Biochemist: What surface of the target does this antibody Fv cover?

Structural biologist: A largely acidic patch of helices and adjoining loops on a DUF1871 domain-containing protein from Brevibacillus, with aromatic, aliphatic and basic side chains among the carboxylates. All structures and binding outcomes here are computed, not measured.

Biochemist: The target sequence is: MIYAKVKSIIDRWDPIGLVGIDPEHDHYRIEINEIIKLLQSNYSTPEELAKHVESIFIEYFDDEIYNRPFAECLDVARILFTIDCD

The starting Fv is: VH: QVQLVESGGGVVRPGRSLRLSCAASGFTFSSYRMNWVRQAPGKGLEWVAYIGNRGSRIYYRDSVKGRFTISRDDSKNTLYLQMNSLRTEDTAVYYCARGGKKSPDDPDSGREFDVWGLGTTVTVSS VL: DIVMTQSPLSLSVTPGEPASISCRSSQSVLDLGEVPYVDWYLQKPGHSPQLLIYLDSNRFSGVPDRFSGSGSGTEYTLKISRVEAEDVGVYYCMQYLNDEYTFGQGTKLEIK

In silico complex, binder last:
């Protein structure tokens, strides 16, 4: 349910290009699970959420590999912010 | 060649402090998550502490929280464990261990402890 | 919170024979995508531990294909299809689902 919704968003974004190379694998599984944990927290703004999402990708890929502009992450976070986790 | 070498172990009395170091070589240290794992004599493995590659995400096992501090100095390629208020239960060989890094060449990475150090021995006794 | 219980704790195997080590968690270690956060490690006598299997079933680089992992929910198994003398040591399962990593107590594998 929520995993499939977040996976759809993250895979479409594909910030590392992994889905574009090999669309059959669940490349962002760890990051998706961390994002779901974030969505279960109470954030006041999409900007706050975006900072944490960016931090997740940097933690696992480092900033030499994950180097997307913050505005791109913020657009994704705005979509994520609309997901109802209640 | 990827290598982790611990140092700073010794024999101390309860209540004292020690600082462990782990010197890293053969990889870009600042890109990797790092851990301390310990092993008491004749016992199994026990995770102690975690630090993220940016130093912002830090976790401890409950039994060391408040007494131990994990840190890193990326300019020296060195991981640290400051151990205060040592107890006899802290007697162990202490390993540093590298957390895996994801990349386009290894996209299934999420593995913990893919490289281990040689270990340094801490003995806490009266 | 999550306790990992291994069985057997000790195992003697004739070379060339299969071996199986199980690990039970006190609660599910599946993430929401139903992937188990379980690794297997080997510590050979006098050596540091080494990673064998990560995320239940993935062999780490350089690990022979006679090692395999499987499981779901609370039950996980490491299998060695044909035990060799170099496989001697202590095997640990480890879970890392909840920001706290826990190892099983270890299984000592010996050659008969």
């Amino acid at each position: 349910m929520i995993y499939a919704k977040v996976k759809s968003i993250i895979d479409r974004w594909d910030p590392i290009g992994l889905v574009g190379i090999d669309p059959e694998h669940d490349h962002y599984r760890i990051e998706i699970n961390e994002i779901i944990k974030l969505l279960q927290s109470n954030y006041s703004t999409p900007e706050e959420l975006a900072k944490h999402v960016e931090s997740i990708f940097i933690e696992y890929f480092d900033d030499e590999i994950y180097n997307r502009p913050f505005a791109e992450c913020l657009d994704v976070a705005r979509i994520l912010f609309t997901i109802d986790c209640d | 060649q990827v290598q982790l070498v611990e140092s700073g172990g010794g024999v101390v009395r309860p209540g004292r402090s020690l600082r462990l170091s782990c010197a890293a070589s053969g990889f870009t240290f600042s890109s990797y998550r790092m851990n301390w794992v310990r092993q008491a004599p004749g016992k199994g493995l026990e995770w102690v502490a975690y630090i993220g590659n940016r130093g912002s995400r830090i976790y401890y096992r409950d039994s060391v929280k408040g007494r131990f501090t994990i840190s890193r100095d990326d300019s020296k390629n060195t991981l640290y464990l400051q151990m205060n208020s040592l107890r006899t239960e802290d007697t162990a060989v202490y390993y540093c261990a590298r957390g895996g890094k994801k990349s386009p060449d290894d996209p299934d990475s999420g593995r913990e402890f893919d490289v281990w150090g040689l270990g340094t021995t801490v003995t806490v006794s009266s | 919170d999550i306790v990992m219980t291994q069985s057997p704790l000790s195992l003697s195997v004739t070379p060339g024979e299969p071996a199986s080590i199980s690990c039970r968690s006190s609660q599910s270690v599946l993430d929401l995508g139903e992937v188990p956060y379980v690794d297997w490690y080997l510590q050979k006598p006098g050596h540091s531990p080494q990673l064998l299997i990560y995320l239940d079933s993935n062999r780490f680089s350089g690990v022979p294909d006679r090692f395999s992992g499987s499981g779901s929910g609370t039950e996980y198994t490491l299998k060695i299809s044909r035990v060799e003398a170099e496989d001697v040591g202590v095997y640990y399962c480890m879970q890392y689902l909840n920001d706290e990593y826990t190892f099983g107590q270890g299984t000592k594998l010996e050659i008969k």

H: and L: mark the binder's heavy and light chains, and unprefixed residues are the target's. Numbering runs sequentially along each chain.

Quick sanity check on H:Lys102→Trp: gain, loss, or wash?

Structural biologist: A predicted loss against the starting design, our incumbent. This CDR-H3 lysine forms a salt bridge with Glu31, hydrogen-bonds to the backbones of His27 and Tyr60, and lies against Tyr60 and Phe61. Tryptophan is bulkier and cannot pair with Glu31, which may explain the loss, but the variant has no reliable placement on the target.

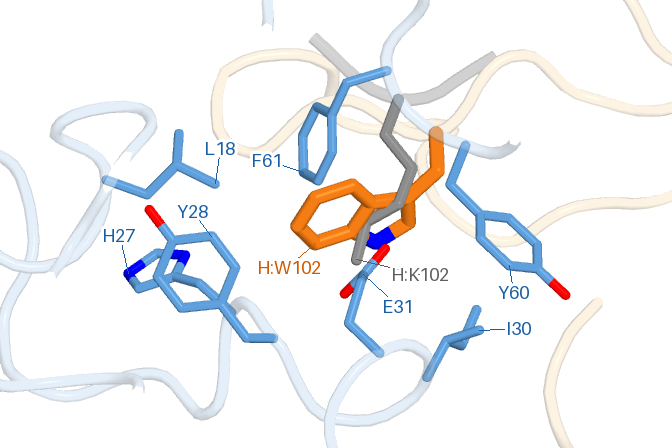
H:Lys102→Trp overlaid on the earlier pose near His27, Glu31, Tyr60 and Phe61, with the old side chain gray, the new one orange and target residues blue. In every panel, a dashed line is a polar contact in that particular model; some don't hold up in repeat predictions, and the text doesn't count them.

Biochemist: Tighter or looser binding after H:Lys101→Phe?

Structural biologist: Looser, as modelled. This CDR-H3 lysine only grazes Tyr60, Phe61, Asp62 and Ile65. The variant's pose is uncertain, though a positive charge plausibly suits this acidic loop better than a ring does.

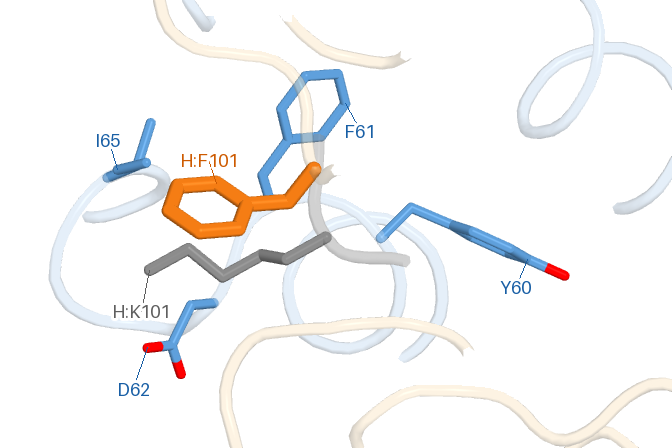
H:Lys101→Phe beside Tyr60, Phe61, Asp62 and Ile65.

Biochemist: Give a verdict on H:Arg57→Thr: tighter, looser, or same binding?

Structural biologist: Looser, by prediction. The CDR-H2 arginine makes salt bridges with Glu34 and Glu59. Threonine is short and neutral, so it presumably gives them up, although no dependable pose emerges.

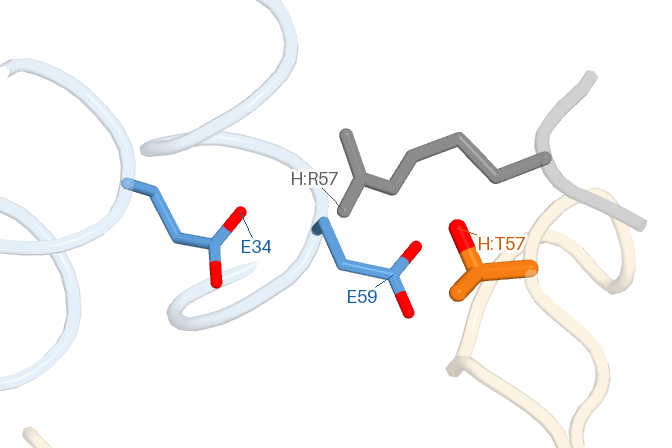
H:Arg57→Thr with Glu34 and Glu59.

Biochemist: Does the H:Lys102→Met variant bind more tightly than the incumbent does?

Structural biologist: No, it is predicted to bind less tightly, and its placement is unresolved. Methionine resembles lysine's flexible stem but lacks the charged tip that pairs with Glu31. That suggests nonpolar contact with Tyr60 and Phe61 is not enough.

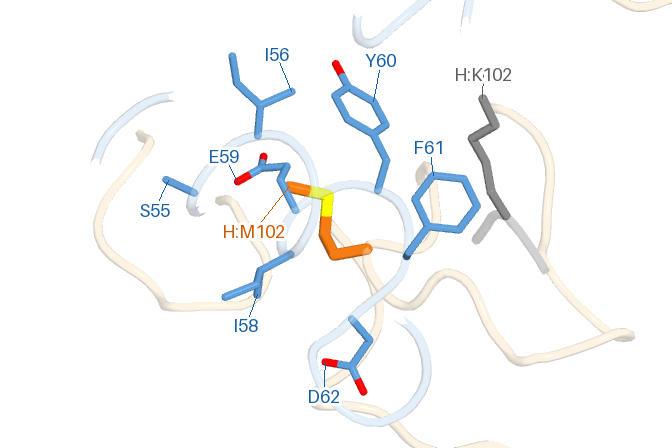
H:Lys102→Met overlaid on the earlier pose, near Glu59, Tyr60, Phe61 and Asp62.

Biochemist: Is H:Tyr50→Arg a gain, a loss, or a wash?

Structural biologist: A computed loss. The CDR-H2 tyrosine hydrogen-bonds to Glu59. Arginine could in principle pair with that carboxylate, but the variant settles into no convincing pose. With H:Arg33 and H:Arg57 already at Glu59, another cation may crowd the site.

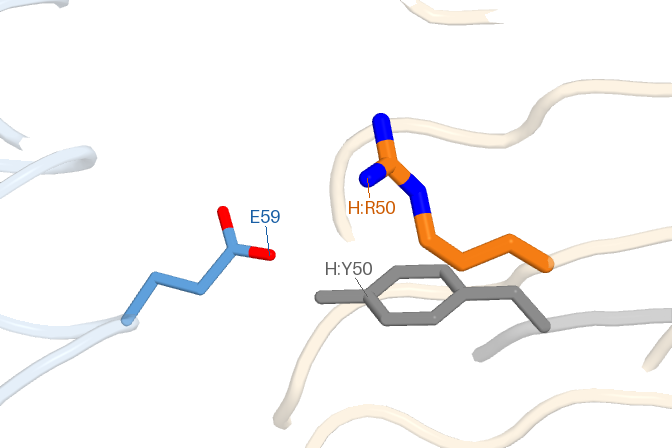
H:Tyr50→Arg beside Glu59.

Biochemist: Tighter or looser after H:Lys102→Asp?

Structural biologist: Looser in the prediction, with no trustworthy pose. Aspartate shortens the side chain and reverses its charge, so attraction to Glu31 probably becomes repulsion.

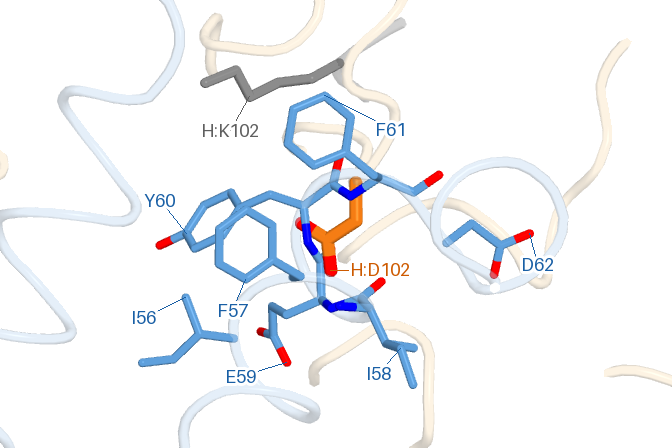
H:Lys102→Asp overlaid on the earlier pose, near Glu59, Tyr60, Phe61 and Asp62.

Biochemist: Your verdict on L:Tyr37→Glu?

Structural biologist: Far tighter predicted binding, and this variant becomes the incumbent. The CDR-L1 tyrosine only brushes Arg29, Ile30 and Asn33, whereas glutamate rests against Ile30 and the binder repositions. H:Lys101 now meets Phe61 and Asp62 and forms a salt bridge with Glu64, while L:Asp31 leaves Asn33 and L:Leu32 leaves Ile36. The benefit may come more from this reseating than from glutamate's own contact.

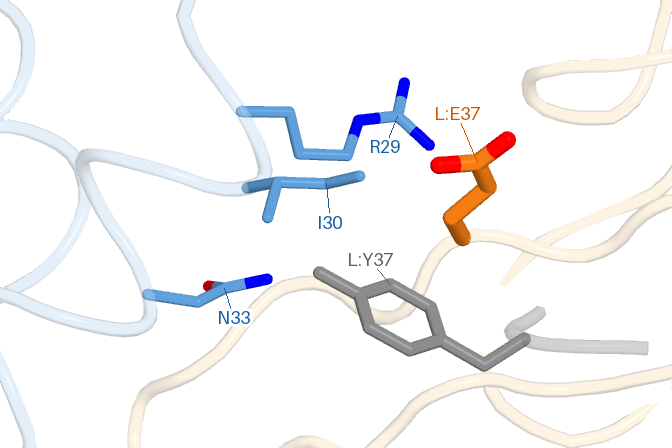
L:Tyr37→Glu with Arg29, Ile30 and Asn33.

Biochemist: Does adding L:Glu34→Gly make it bind more tightly?

Structural biologist: No, less tightly, as computed. In the incumbent, this CDR-L1 glutamate lies along Asn33, Ile36 and Lys37. Glycine keeps no lasting contact, and the pose moves: L:Asp31 engages Arg29 and Asn33, but H:Lys101 loses Asp62 and Glu64, and H:Pro104 loses Ile16. A side chain here seems to brace the binder against the helix.

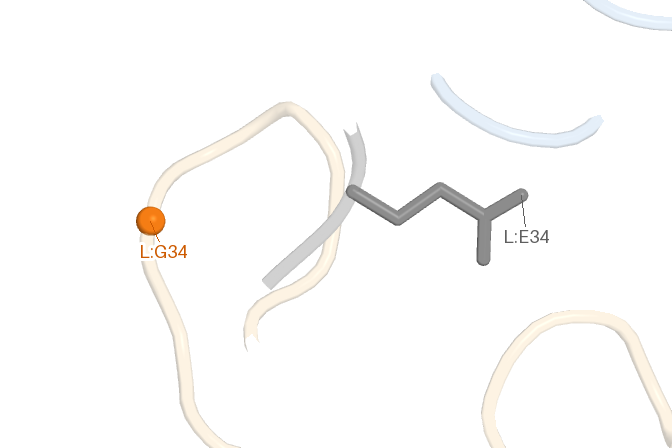
L:Glu34→Gly with the old binder overlaid on the new pose and no target residue near enough to draw.

Biochemist: Quick check on H:Gly52→Lys: gain, loss, or wash?

Structural biologist: A large predicted loss. The CDR-H2 glycine hardly reaches Glu59. Lysine leans on that residue, hydrogen-bonds to its backbone and pairs with Asp62. But the hydrogen bonds from H:Ser31 to Asp62 and from H:Tyr50 to Glu59 disappear, as does H:Arg33's packing against Glu59. The new contacts apparently displace a more valuable network.

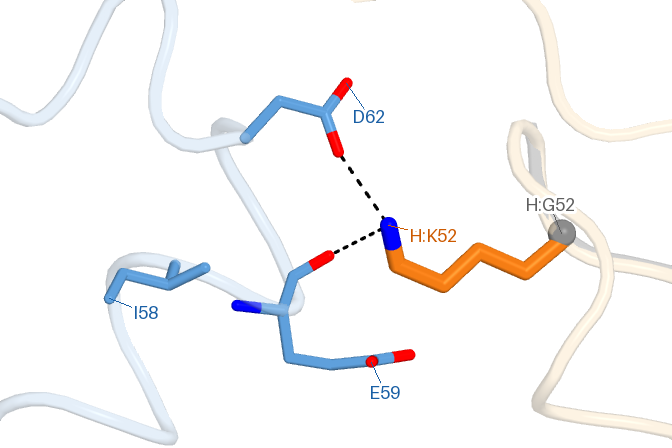
H:Gly52→Lys near Ile58, Glu59 and Asp62, with the old binder overlaid on the new pose.

Biochemist: Tighter or looser binding after L:Leu30→Glu?

Structural biologist: Tighter, as modelled, so it joins L:Tyr37→Glu in the incumbent. Neither residue at this CDR-L1 position touches the target consistently, so direct contacts don't explain it. Elsewhere, L:Tyr96 gains packing against Glu34 and a hydrogen bond to Lys37, which suggests an indirect effect.

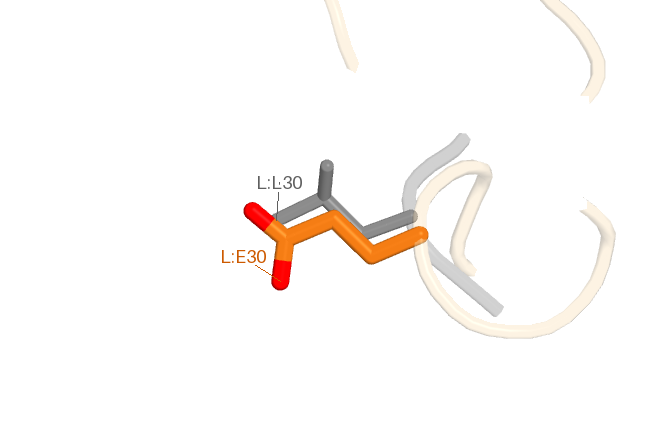
L:Leu30→Glu, with no target residue near enough to draw.

Biochemist: Give a verdict on L:Glu34→Ile: tighter, looser, or same?

Structural biologist: About the same by prediction, so the incumbent stays. Isoleucine keeps contact with Asn33 and Ile36 but not Lys37. Other contacts trade off: H:Asn53 gains a hydrogen bond to Asp62, for example, while H:Arg57 loses its salt bridge to the target's Glu34. Taken with the glycine variant, this suggests bulk matters here more than charge.

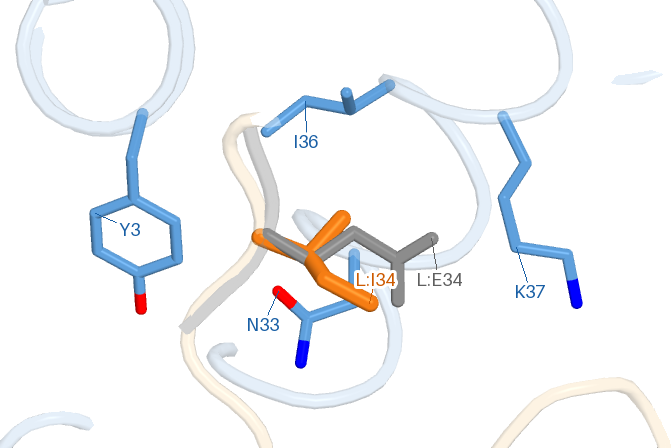
L:Glu34→Ile among Tyr3, Asn33, Ile36 and Lys37.

Biochemist: Does the H:Arg111→His variant bind more tightly than the incumbent?

Structural biologist: No, far less tightly in the prediction. The CDR-H3 arginine has no persistent target contact, while histidine nestles against Ile30 and Tyr60 and hydrogen-bonds to the latter. Despite some further gains, H:Lys101 loses Phe61, H:Asn53 loses the Ile58 backbone, and H:Ser31 stops packing against Asp62. Arginine may support the loop's shape or offer longer-range attraction to this acidic surface.

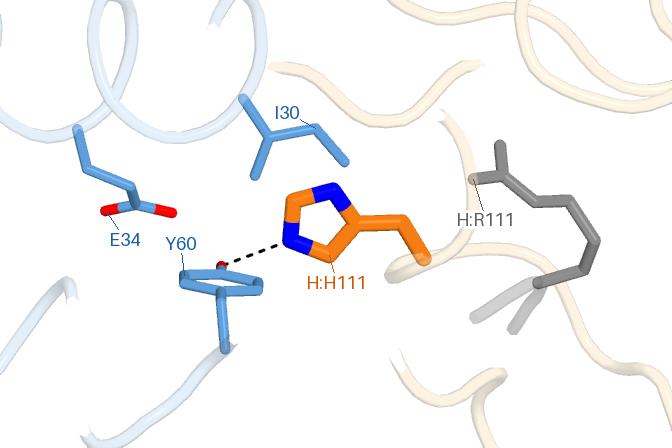
H:Arg111→His near Ile30, Glu34 and Tyr60, with the old binder overlaid on the new pose.

Biochemist: And the reversion L:Glu37→Tyr: gain, loss, or wash?

Structural biologist: A large computed loss. In this incumbent the glutamate merely skims Arg29, and tyrosine makes only glancing contact with Arg29, Ile30 and Asn33. Across the interface, H:Lys101 gains a salt bridge to Asp62 but loses its snug fit against Phe61, Asp62 and Ile65. That supports the idea that this light-chain position influences how CDR-H3 sits.

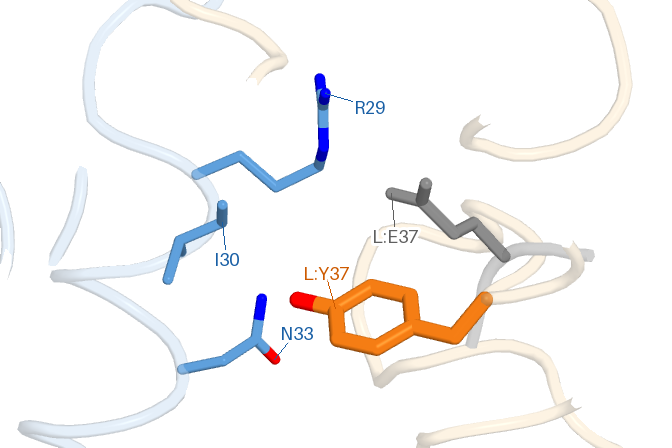
L:Glu37→Tyr near Arg29, Ile30 and Asn33, with the old binder overlaid on the new pose.

Biochemist: Tighter or looser after L:Tyr96→His?

Structural biologist: Far looser, as modelled. The CDR-L3 tyrosine sits against Ile30 and Glu34 and hydrogen-bonds to Glu34 and Lys37. Histidine holds none of these, probably because its reach is shorter. The binder also shifts, and H:Lys101 comes away from Phe61, Asp62 and Ile65.

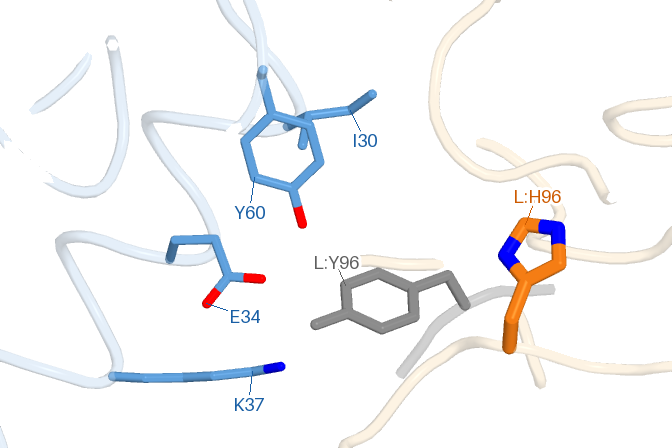
L:Tyr96→His with Ile30, Glu34, Lys37 and Tyr60.

Biochemist: What is the verdict on H:Lys102→Met in the current incumbent?

Structural biologist: Far looser predicted binding, with no reliable pose. The lysine still pairs with Glu31 and bonds to the His27 backbone. Methionine falls short in both backgrounds, which again points to the charged tip.

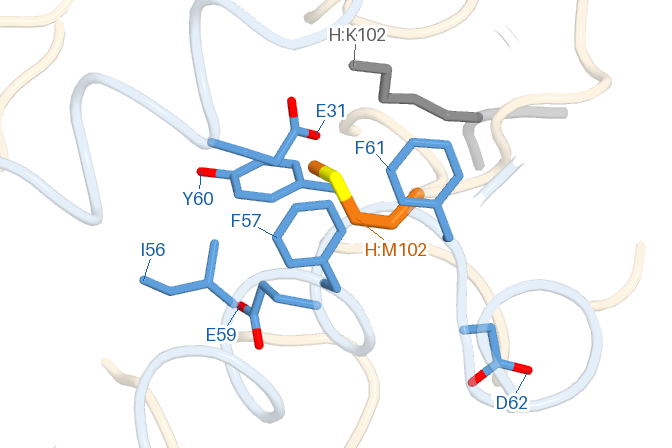
H:Lys102→Met overlaid on the earlier pose, near Glu31, Tyr60 and Phe61.

Biochemist: Does the H:Arg54→Val variant bind more tightly than the incumbent?

Structural biologist: No, it is expected to bind less tightly. This CDR-H2 arginine lies against Ile58 and forms salt bridges with Asp62 and Asp63. Valine makes no sustained contact, and neighbouring H:Asn53 loses its bonds to the Ile58 and Glu59 backbones. Length and charge both seem useful here.

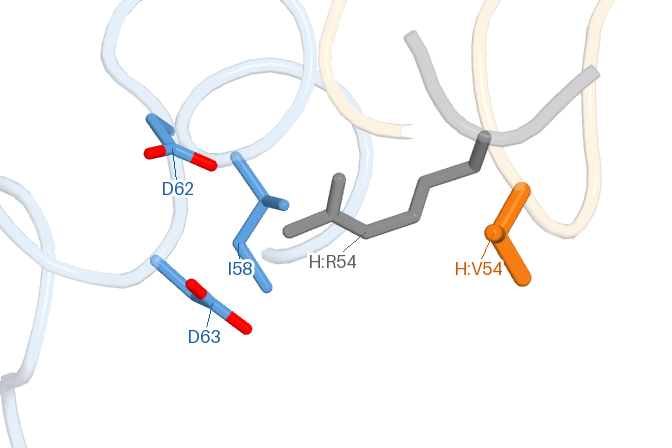
H:Arg54→Val with Ile58, Asp62 and Asp63.

Biochemist: Sanity check on H:Tyr50→Trp: gain, loss, or wash?

Structural biologist: A large predicted loss. Tryptophan is aromatic too, but lacks the hydroxyl and drops the hydrogen bond to Glu59. H:Ser31 also loses Asp62, and H:Arg33 no longer rests against Glu59. Since arginine also fares worse, tyrosine's particular shape and hydroxyl probably matter.

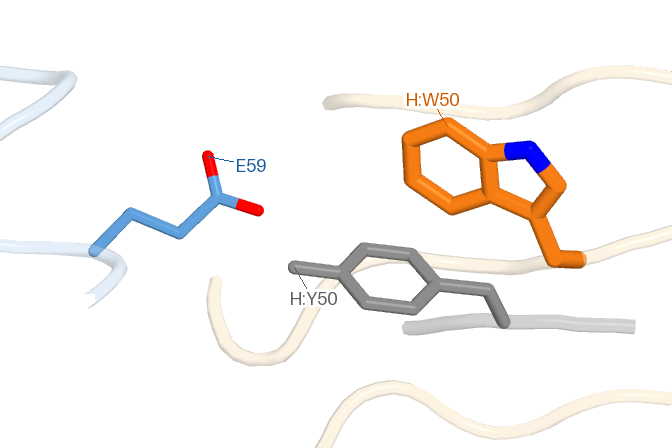
H:Tyr50→Trp beside Glu59.

Biochemist: Which design is best overall?

Structural biologist: The one carrying L:Leu30→Glu + L:Tyr37→Glu. It is predicted to bind far more tightly than the start, with moderate confidence in its modelled interface. Its sequence is: VH: QVQLVESGGGVVRPGRSLRLSCAASGFTFSSYRMNWVRQAPGKGLEWVAYIGNRGSRIYYRDSVKGRFTISRDDSKNTLYLQMNSLRTEDTAVYYCARGGKKSPDDPDSGREFDVWGLGTTVTVSS VL: DIVMTQSPLSLSVTPGEPASISCRSSQSVEDLGEVPEVDWYLQKPGHSPQLLIYLDSNRFSGVPDRFSGSGSGTEYTLKISRVEAEDVGVYYCMQYLNDEYTFGQGTKLEIK

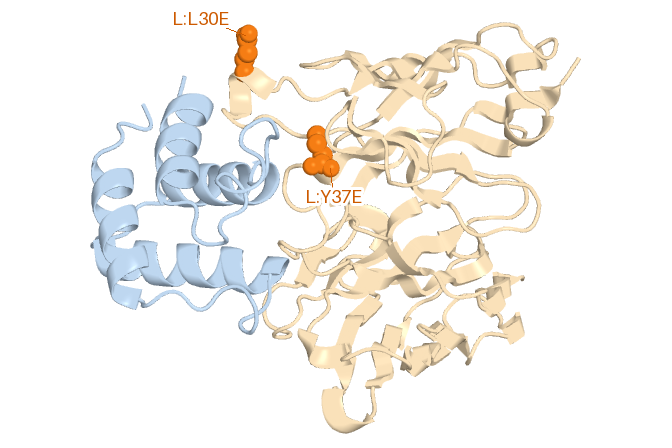
The whole final complex, with the target pale blue, the binder pale orange, and L:Leu30→Glu + L:Tyr37→Glu as orange spheres.

Biochemist: So what does this target want from a binder?

Structural biologist: The predictions favor long, positive heavy-chain side chains matched to its carboxylates: H:Lys102 at Glu31, H:Arg57 at Glu34 and Glu59, and H:Arg54 at Asp62 and Asp63, with H:Lys101 lying along Phe61, Asp62 and Ile65. They also favor hydrogen-bonding tyrosines, H:Tyr50 for Glu59 and L:Tyr96 for Glu34 and Lys37. In CDR-L1 they prefer L:Glu30 and L:Glu37, apparently for indirect reasons, and a side chain with some bulk, L:Glu34 or L:Ile34, against Asn33 and Ile36.

They disfavor removing those positive charges, swapping those tyrosines for other rings, and squeezing extra cations in around Glu59, where small H:Gly52 fares much better than lysine. They also favor keeping H:Arg111, though it has no stable contact with the target. On this surface, a new contact needs weighing against whatever it displaces.